Minibinder substitutions against a Streptomycetaceae transposase zinc-finger protein

The target was the transposase IS204/IS1001/IS1096/IS1165 zinc-finger domain-containing protein from Streptomycetaceae.

Target sequence: MRFTTVLKSLVGCEQAVPEDAWFDEEAQVMVVAVRPRSRARRRCGICRSRCPRFDAGAGRRRWRHLDAVGLQLFLEADAPRVSCERHGVVVAAVPWARLRFPRGAEGCRT

Starting binder sequence: HSERQRKFILEFSRYMLEILKERAEKGKSKELEEIVKIFESLEKELMELAEKDPEKFLKIFNKMLKIYIKVMKSQ

In silico complex, binder last:
């Protein structure tokens, strides 16, 4: 059993592949590094249409992931930009981004 | 196992135990009290195995994590 296999339960998003995890001493948060599976890559962050990659964007970004009392867990990944025919250059969609609607969902889109 | 991965596991397990204790005390739940006792035993075993048996170390953490996630989702 590998460490990344154990992390799958924590990430809970099929389209997010865990790569590593650590405790960020400065931020006092738990961090899990992930990458999207290939079929979730290179999609417009607005309309989710597949589009070509534009650049690496602003580098890595963190998304708050678990909503447990007192738990500060983040997913960390690259945040590249894509060139969408409708929306221009935008940050690519990620499969673990939370929906803003109050449905009880915890923010994974597959 | 890297030392960083072991530190993550130990810190996360301690954190899970702290949250479970707080919820058991607040909610006065016998089920949570029993889960806390299980976690205390598993944490002790986890600390004993940290560098001695990496495979069992990971299996124990995985067990704790799955129980924790199930408990937190039921709240």
């Amino acid at each position: 059993m590998r460490f990344t296999t154990v992390l799958k339960s924590l990430v809970g998003c099929e389209q997010a592949v865990p790569e590593d995890a650590w405790f960020d001493e400065e931020a006092q948060v738990m961090v899990v590094a992930v990458r999207p599976r290939s079929r979730a890559r290179r999609r417009c962050g607005i309309c989710r249409s597949r589009c070509p990659r534009f650049d690496a964007g602003a580098g890595r970004r963190r998304w708050r992931h678990l909503d447990a009392v007192g738990l500060q867990l983040f997913l960390e990944a690259d945040a590249p930009r894509v060139s969408c025919e409708r929306h221009g250059v935008v940050v690519a969609a990620v499969p673990w981004a939370r929906l803003r609607f109050p449905r009880g969902a915890e923010g994974c889109r597959t | 196992h890297s030392e960083r991965q072991r530190k993550f596991i130990l810190e996360f397990s301690r954190y899970m135990l702290e949250i479970l204790k707080e919820r058991a005390e607040k909610g006065k739940s016998k089920e949570l009290e029993e889960i806390v006792k299980i976690f205390e035993s598993l944490e002790k075993e986890l600390m004993e195995l940290a560098e001695k048996d990496p495979e069992k170390f990971l299996k124990i953490f995985n067990k704790m994590l799955k129980i924790y996630i199930k408990v937190m989702k039921s709240q």

All structures and all effects on binding described here were computed predictions, and none was measured.

The first mutant made two changes to the binder, p.Arg23Gln + p.Asn62Gln, and the predicted outcome for binding was essentially no change. Position 23, in the binder's first helix, had no steady target contact with either side chain. In the third helix, Gln62 lay against the target's Met1 and Val6 just as Asn62 had, so a slightly longer neutral amide seemed to fit there. The starting design remained the current lead.

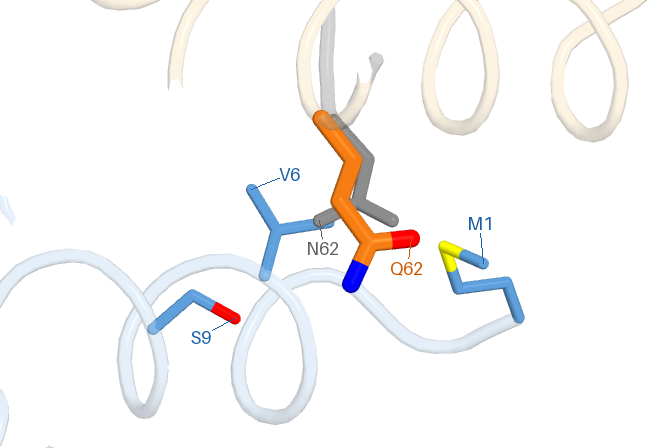
The binder's p.Asn62Gln substitution, with the old side chain in gray, the new one in orange, and target Met1, Val6 and Ser9 in blue. The close-ups each come from a single predicted structure, whose polar contacts are dashed; the discussion ignores those that don't recur across predictions.

The computed binding call for p.Leu58His + p.Tyr68Phe was a large loss. In the current lead, Leu58 of the third helix rested on the target's Arg2, Phe3 and Val6, while Tyr68 only grazed target Ala68 and Leu71. The mutant could not be placed on the target with confidence. Leu58 had the more substantial contacts to lose, but this pair alone could not show which substitution was responsible.

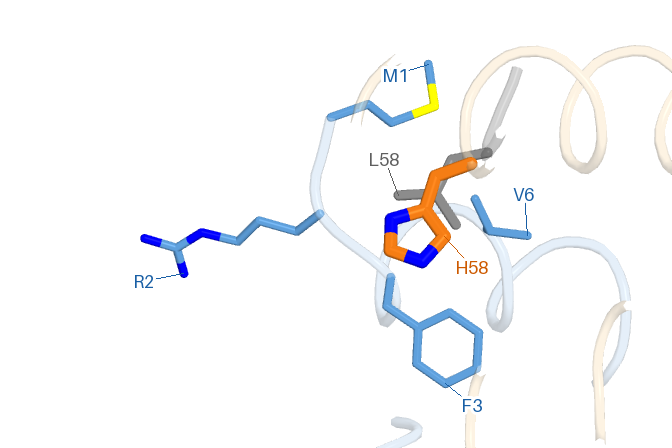
The binder's p.Leu58His substitution with target Met1, Arg2, Phe3 and Val6.

In the p.Arg4Leu mutant, predicted recognition of the target was poorer. Arg4, near the start of the binder's first helix, had formed a salt bridge with target Asp20 and leaned on Trp22. Leucine is shorter and has no charge to pair with an aspartate, which probably explained the decline, although no reliable binding arrangement emerged to confirm it.

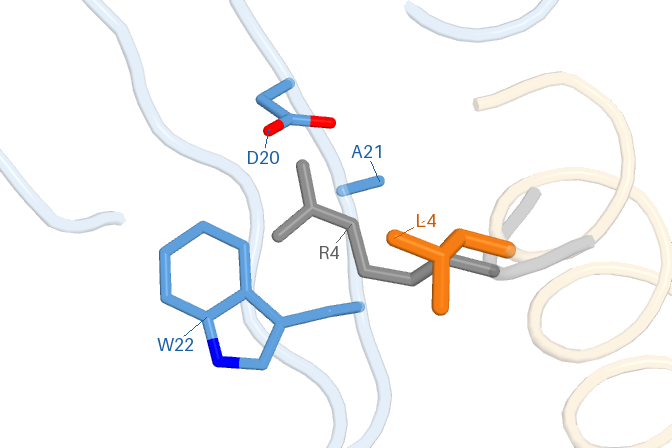
The binder's p.Arg4Leu substitution with target Asp20, Ala21 and Trp22.

On its own, p.Leu58His was likely, relative to the current lead, to be highly detrimental to binding. The position of the binder on the target again became uncertain, so this substitution was enough to cause a large predicted loss without any change at Tyr68. A flat, polar imidazole was presumably a poor replacement for leucine against the hydrophobic Phe3 and Val6 of the target.

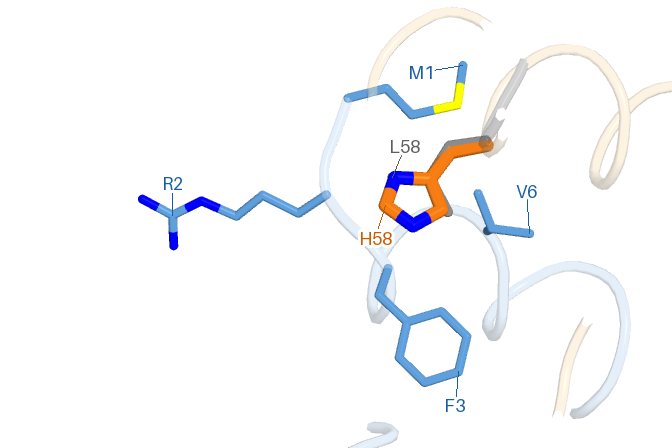
The binder's p.Leu58His substitution, with the mutant laid onto the earlier design's pose, beside target Met1, Arg2, Phe3 and Val6.

Binding was next computed for p.Lys73Arg, which helped it. Position 73 lay near the end of the binder's third helix, and neither lysine nor arginine held a steady contact with the target. The neighbouring Met72 gained a contact with target Val69, but that contact had also appeared in the first mutant without benefit, so the contacts did not clearly explain the gain. This mutant became the current lead.

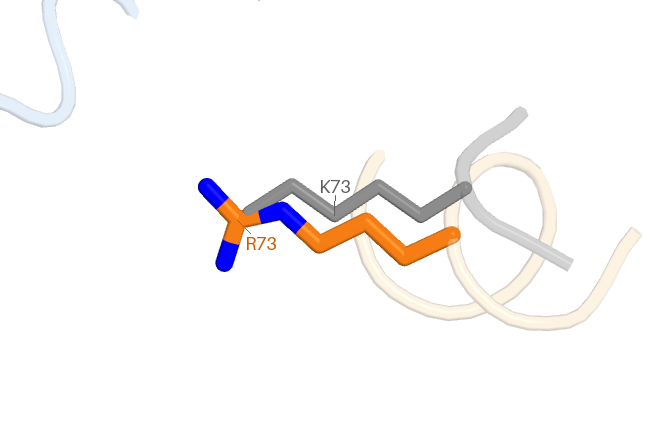
The binder's p.Lys73Arg substitution, with no target residue close enough to be drawn.

The p.Phe61Asn substitution was predicted to render the binder much less potent than the current lead. Phe61, in the third helix, had sat against target Val6, which the smaller, polar asparagine hardly reached. Nearby contacts shifted: the binder's Leu58 picked up target Arg2, and target Ser9 was now met by Leu65 instead of Ile69. The large nonpolar ring may have been needed both to cover Val6 and to seat the helix.

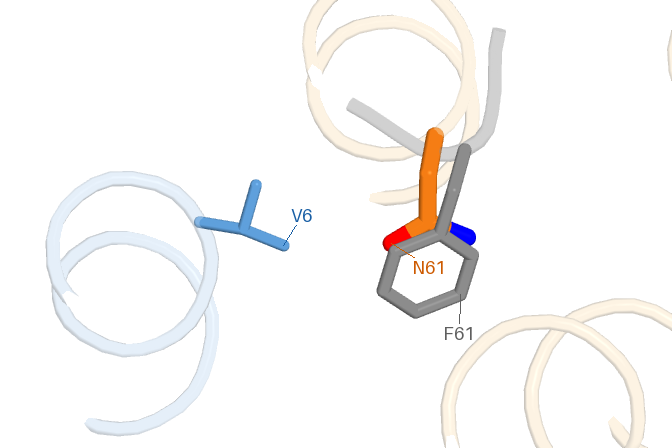
The binder's p.Phe61Asn substitution with target Val6.

Another mutant introduced p.Phe8Lys, and the predicted outcome was a steep decline in binding. Phe8, in the binder's first helix, had nestled among the target's Phe3, Ala21, Trp22 and Met30. With lysine there, no dependable complex was obtained. Burying a charged amine among such nonpolar side chains is costly, and that cost, together with the lost ring, was the likely cause.

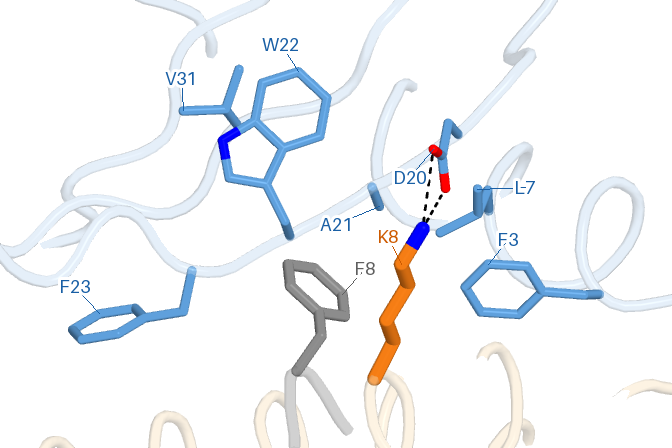
The binder's p.Phe8Lys substitution with target Phe3, Leu7, Asp20, Ala21, Trp22, Phe23 and Val31.

For p.Phe61Val, the computed binding call was a large loss. The contact of Phe61 with target Val6 gave way to a complex too uncertain to interpret. Valine is hydrophobic, so the result suggested that nonpolar character alone was insufficient at this position. It is also much smaller than phenylalanine, and its branching close to the backbone suits a helix less well.

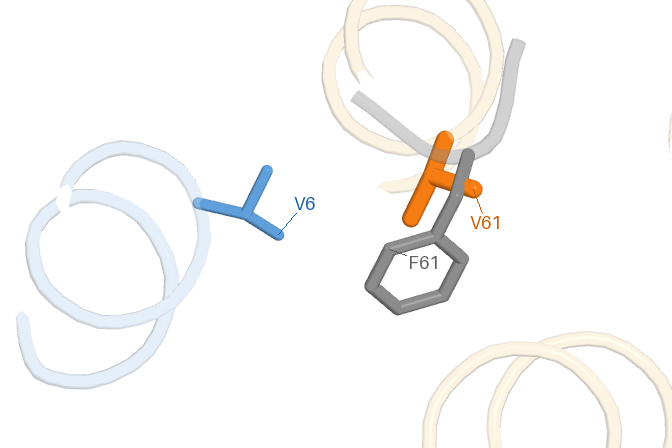
The binder's p.Phe61Val substitution with target Val6.

In the p.Ile9Phe + p.Tyr68Ile mutant, modelled recognition of the target was far poorer. In the first helix, Phe9 kept the contact that Ile9 had made with target Phe3 and also reached Val6, but the adjacent Phe8 lost touch with Phe3. Tyr68, which in the current lead hydrogen-bonded to the backbone of target Val69, became an isoleucine with no steady contact. The binder's Ile69 also left target Ser9, while Tyr15 gained a hydrogen bond to the backbone of target Gln72. Crowding near Phe3 or loss of the tyrosine could each have contributed, and the two were not separated.

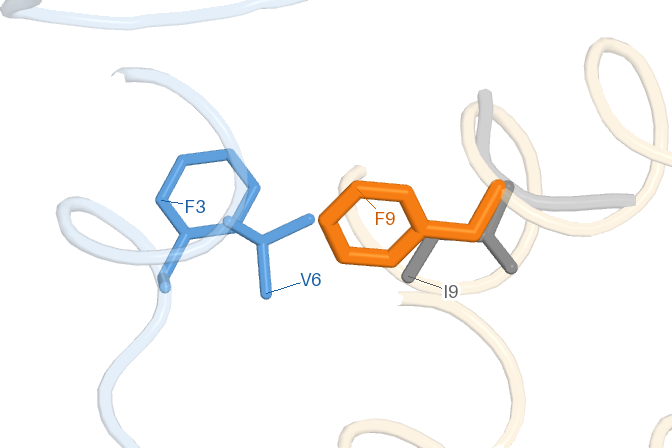
The binder's p.Ile9Phe substitution with target Phe3 and Val6.

Relative to the current lead, p.Gln5Val was expected to be detrimental to binding. Valine touched target Phe3, as Gln5 of the first helix had, so the contacts offered no direct explanation. One possibility was that this position, close to the target's acidic Asp20, preferred a polar amide to a branched hydrocarbon.

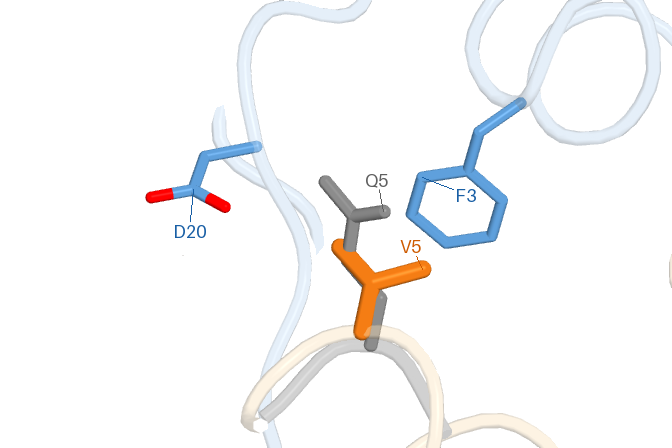
The binder's p.Gln5Val substitution with target Phe3 and Asp20.

Binding was modelled for p.Phe61Gln, which hurt it badly. The ring that had covered target Val6 was gone, and the binder had no convincing placement. Glutamine is longer than asparagine or valine and is comfortable in helices, so the result pointed to the broad nonpolar face of phenylalanine as the missing feature.

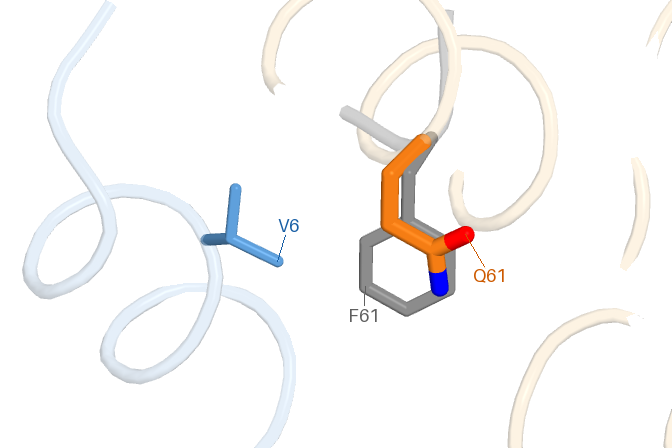
The binder's p.Phe61Gln substitution with target Val6.

The pair p.Gln5Asn + p.Glu11Met was predicted to make the binder more potent than the current lead. Asn5 retained the contact with target Phe3 and added hydrogen bonds to Asp20 and to the backbone of Ala21, its shorter side chain apparently placing the amide well. Further along the first helix, Glu11 had only brushed target Met30, whereas the nonpolar Met11 settled against Phe23. Both changes made chemical sense, and neither could be credited alone. They joined Arg73 in the current lead.

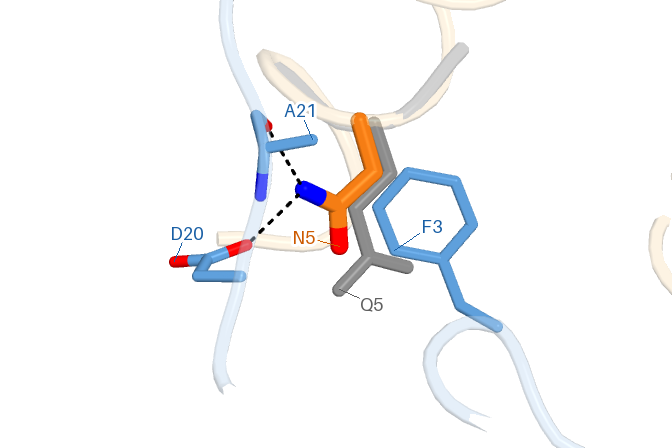
The binder's p.Gln5Asn substitution with target Phe3, Asp20 and Ala21.

The binder was then changed by p.Asn62Arg, and the computed outcome was a sharp decline in binding. Asn62 had touched target Met1 and Val6. Arginine kept Met1 and hydrogen-bonded to Ser9, but gave up Val6. New contacts from the binder's Leu58 to Met1 and from Tyr15 to the backbone of target Gln72 did not compensate. Since glutamine had been tolerated in the first mutant, the charge or greater bulk of arginine probably suited this spot poorly.

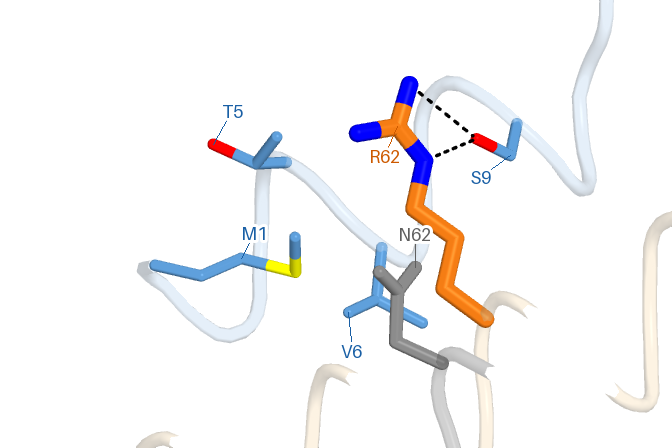
The binder's p.Asn62Arg substitution with target Met1, Thr5, Val6 and Ser9.

The predicted binding call for p.Leu65Ile + p.Met72Leu was little or no change. In the third helix, Ile65 preserved the contact of Leu65 with target Leu10 and added Ser9, while Leu72 lacked the contact that Met72 had made with Val69. The binder's Ile69 lost Ser9, and Asn5 lost both hydrogen bonds, which cautioned against treating those bonds as essential. The current lead was kept.

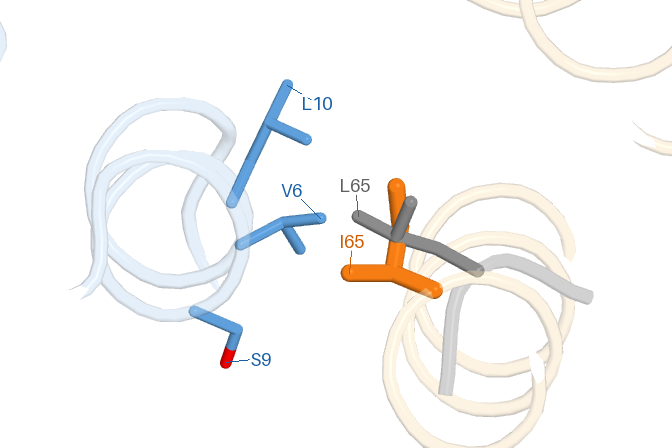
The binder's p.Leu65Ile substitution with target Val6, Ser9 and Leu10.

In the p.Phe61Arg mutant, predicted recognition of the target was much poorer. No trustworthy complex remained to show what replaced the contact between Phe61 and target Val6. Arginine is large, but it is flexible and charged, and here it would have been near the target's own Arg2. As with asparagine, valine and glutamine, the simplest reading was that it could not stand in for a nonpolar aromatic ring.

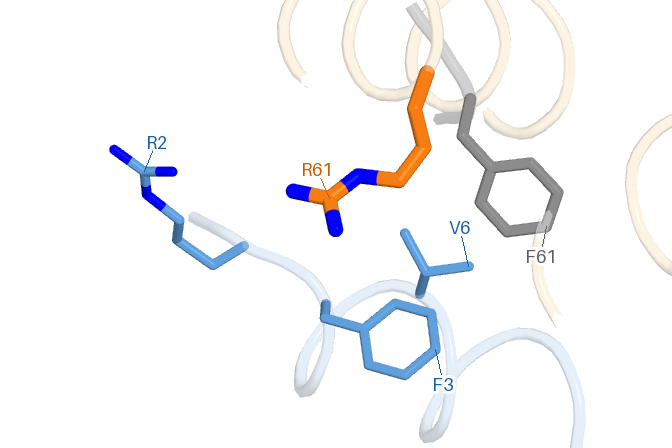
The binder's p.Phe61Arg substitution with target Arg2, Phe3 and Val6.

The p.Glu40Lys substitution was likely, relative to the current lead, to be beneficial for binding. Position 40 lay in the binder's second helix and had no steady target contact before or after the charge reversal. The modelled interface nevertheless shifted: Phe8 gained target Val32 and Leu73 while losing Phe3, Phe12 gained Leu73, and Tyr15 lost Met30. Closer engagement of these hydrophobic strand residues may have helped, but the contacts did not reveal how Lys40 brought it about. The substitution was carried into the current lead.

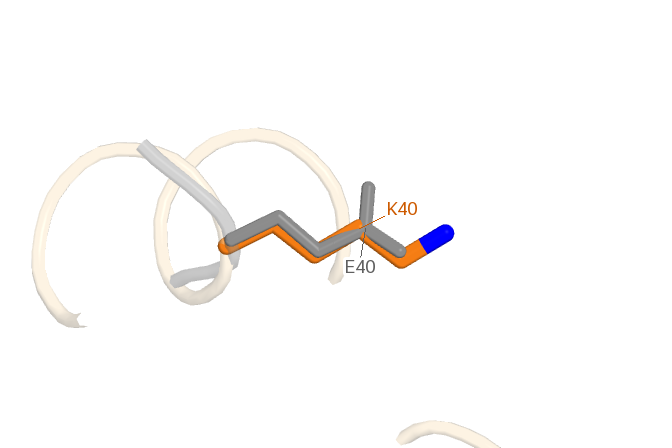
The binder's p.Glu40Lys substitution, with the old binder laid onto the new pose and no target residue close enough to be drawn.

Binding was computed again for p.Leu65Ile + p.Met72Leu, now alongside Lys40, and the pair hurt it greatly. In the current lead, Leu65 touched target Phe101 as well as Leu10, and Met72 lay on Pro102. Ile65 kept Leu10 but traded Phe101 for Ser9, and Leu72 only skimmed target Leu66 and Arg103. The binder's Phe12 and Tyr68 also lost Phe101 and Tyr15 lost Leu66, although Phe8 regained Phe3. The previously neutral pair probably became costly because this lead relied on the target loop bearing Phe101 and Pro102.

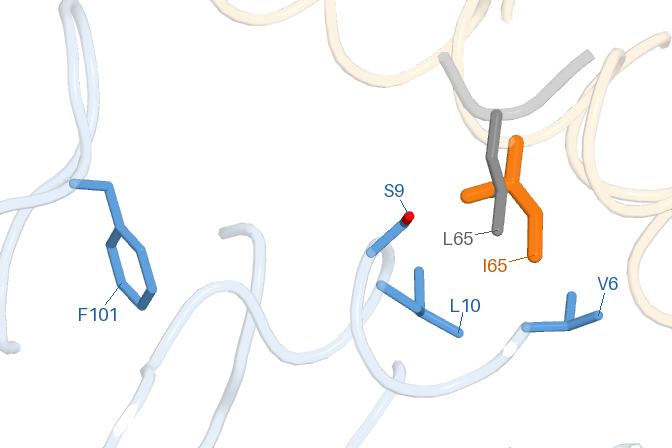
The binder's p.Leu65Ile substitution with target Val6, Ser9, Leu10 and Phe101.

The best design overall carried p.Gln5Asn + p.Glu11Met + p.Glu40Lys + p.Lys73Arg. It was predicted to bind far better than the starting design, with a confidently modelled interface.

Final binder sequence: HSERNRKFILMFSRYMLEILKERAEKGKSKELEEIVKIFKSLEKELMELAEKDPEKFLKIFNKMLKIYIKVMRSQ

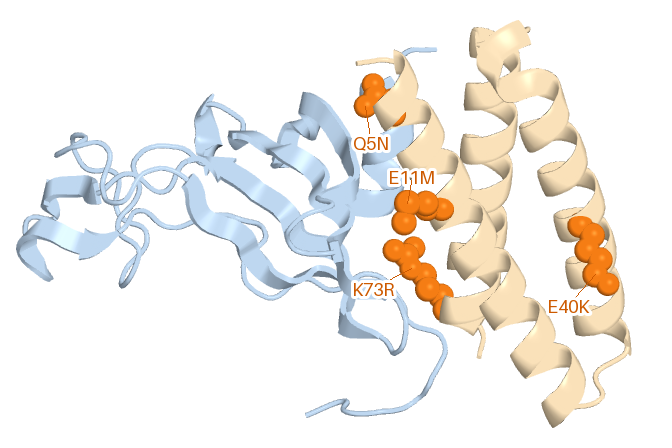
The whole final complex, with the target in pale blue, the binder in pale orange, and side chains that differ from the start as orange spheres.

Overall, the predictions favored a hydrophobic face built from the binder's first and third helices. The first helix needed a ring at position 8, where Phe8 met the target's Leu10, Ala21, Trp22, Met30, Val32 and Leu73; Phe12 and Tyr15 extended that face but were never varied. At its edge, the favored arrangement had Arg4 paired with target Asp20, the untested Lys7 paired with Glu25, and a small amide at position 5 together with methionine at 11. In the third helix, the predictions favored leucine at 58 and phenylalanine at 61 over target Val6, a neutral amide at 62, and Leu65, Tyr68 and Met72 against Phe101 and Pro102, although those three were never changed singly. Lys40 and Arg73 were favored without steady contacts of their own.

The predictions argued against lysine at 8, histidine at 58, smaller, polar or charged replacements at 61, arginine at 62, and aliphatic residues at 4 or 5. They also disfavored combining Phe9 with Ile68 and, once the binder engaged the Phe101 loop, combining Ile65 with Leu72.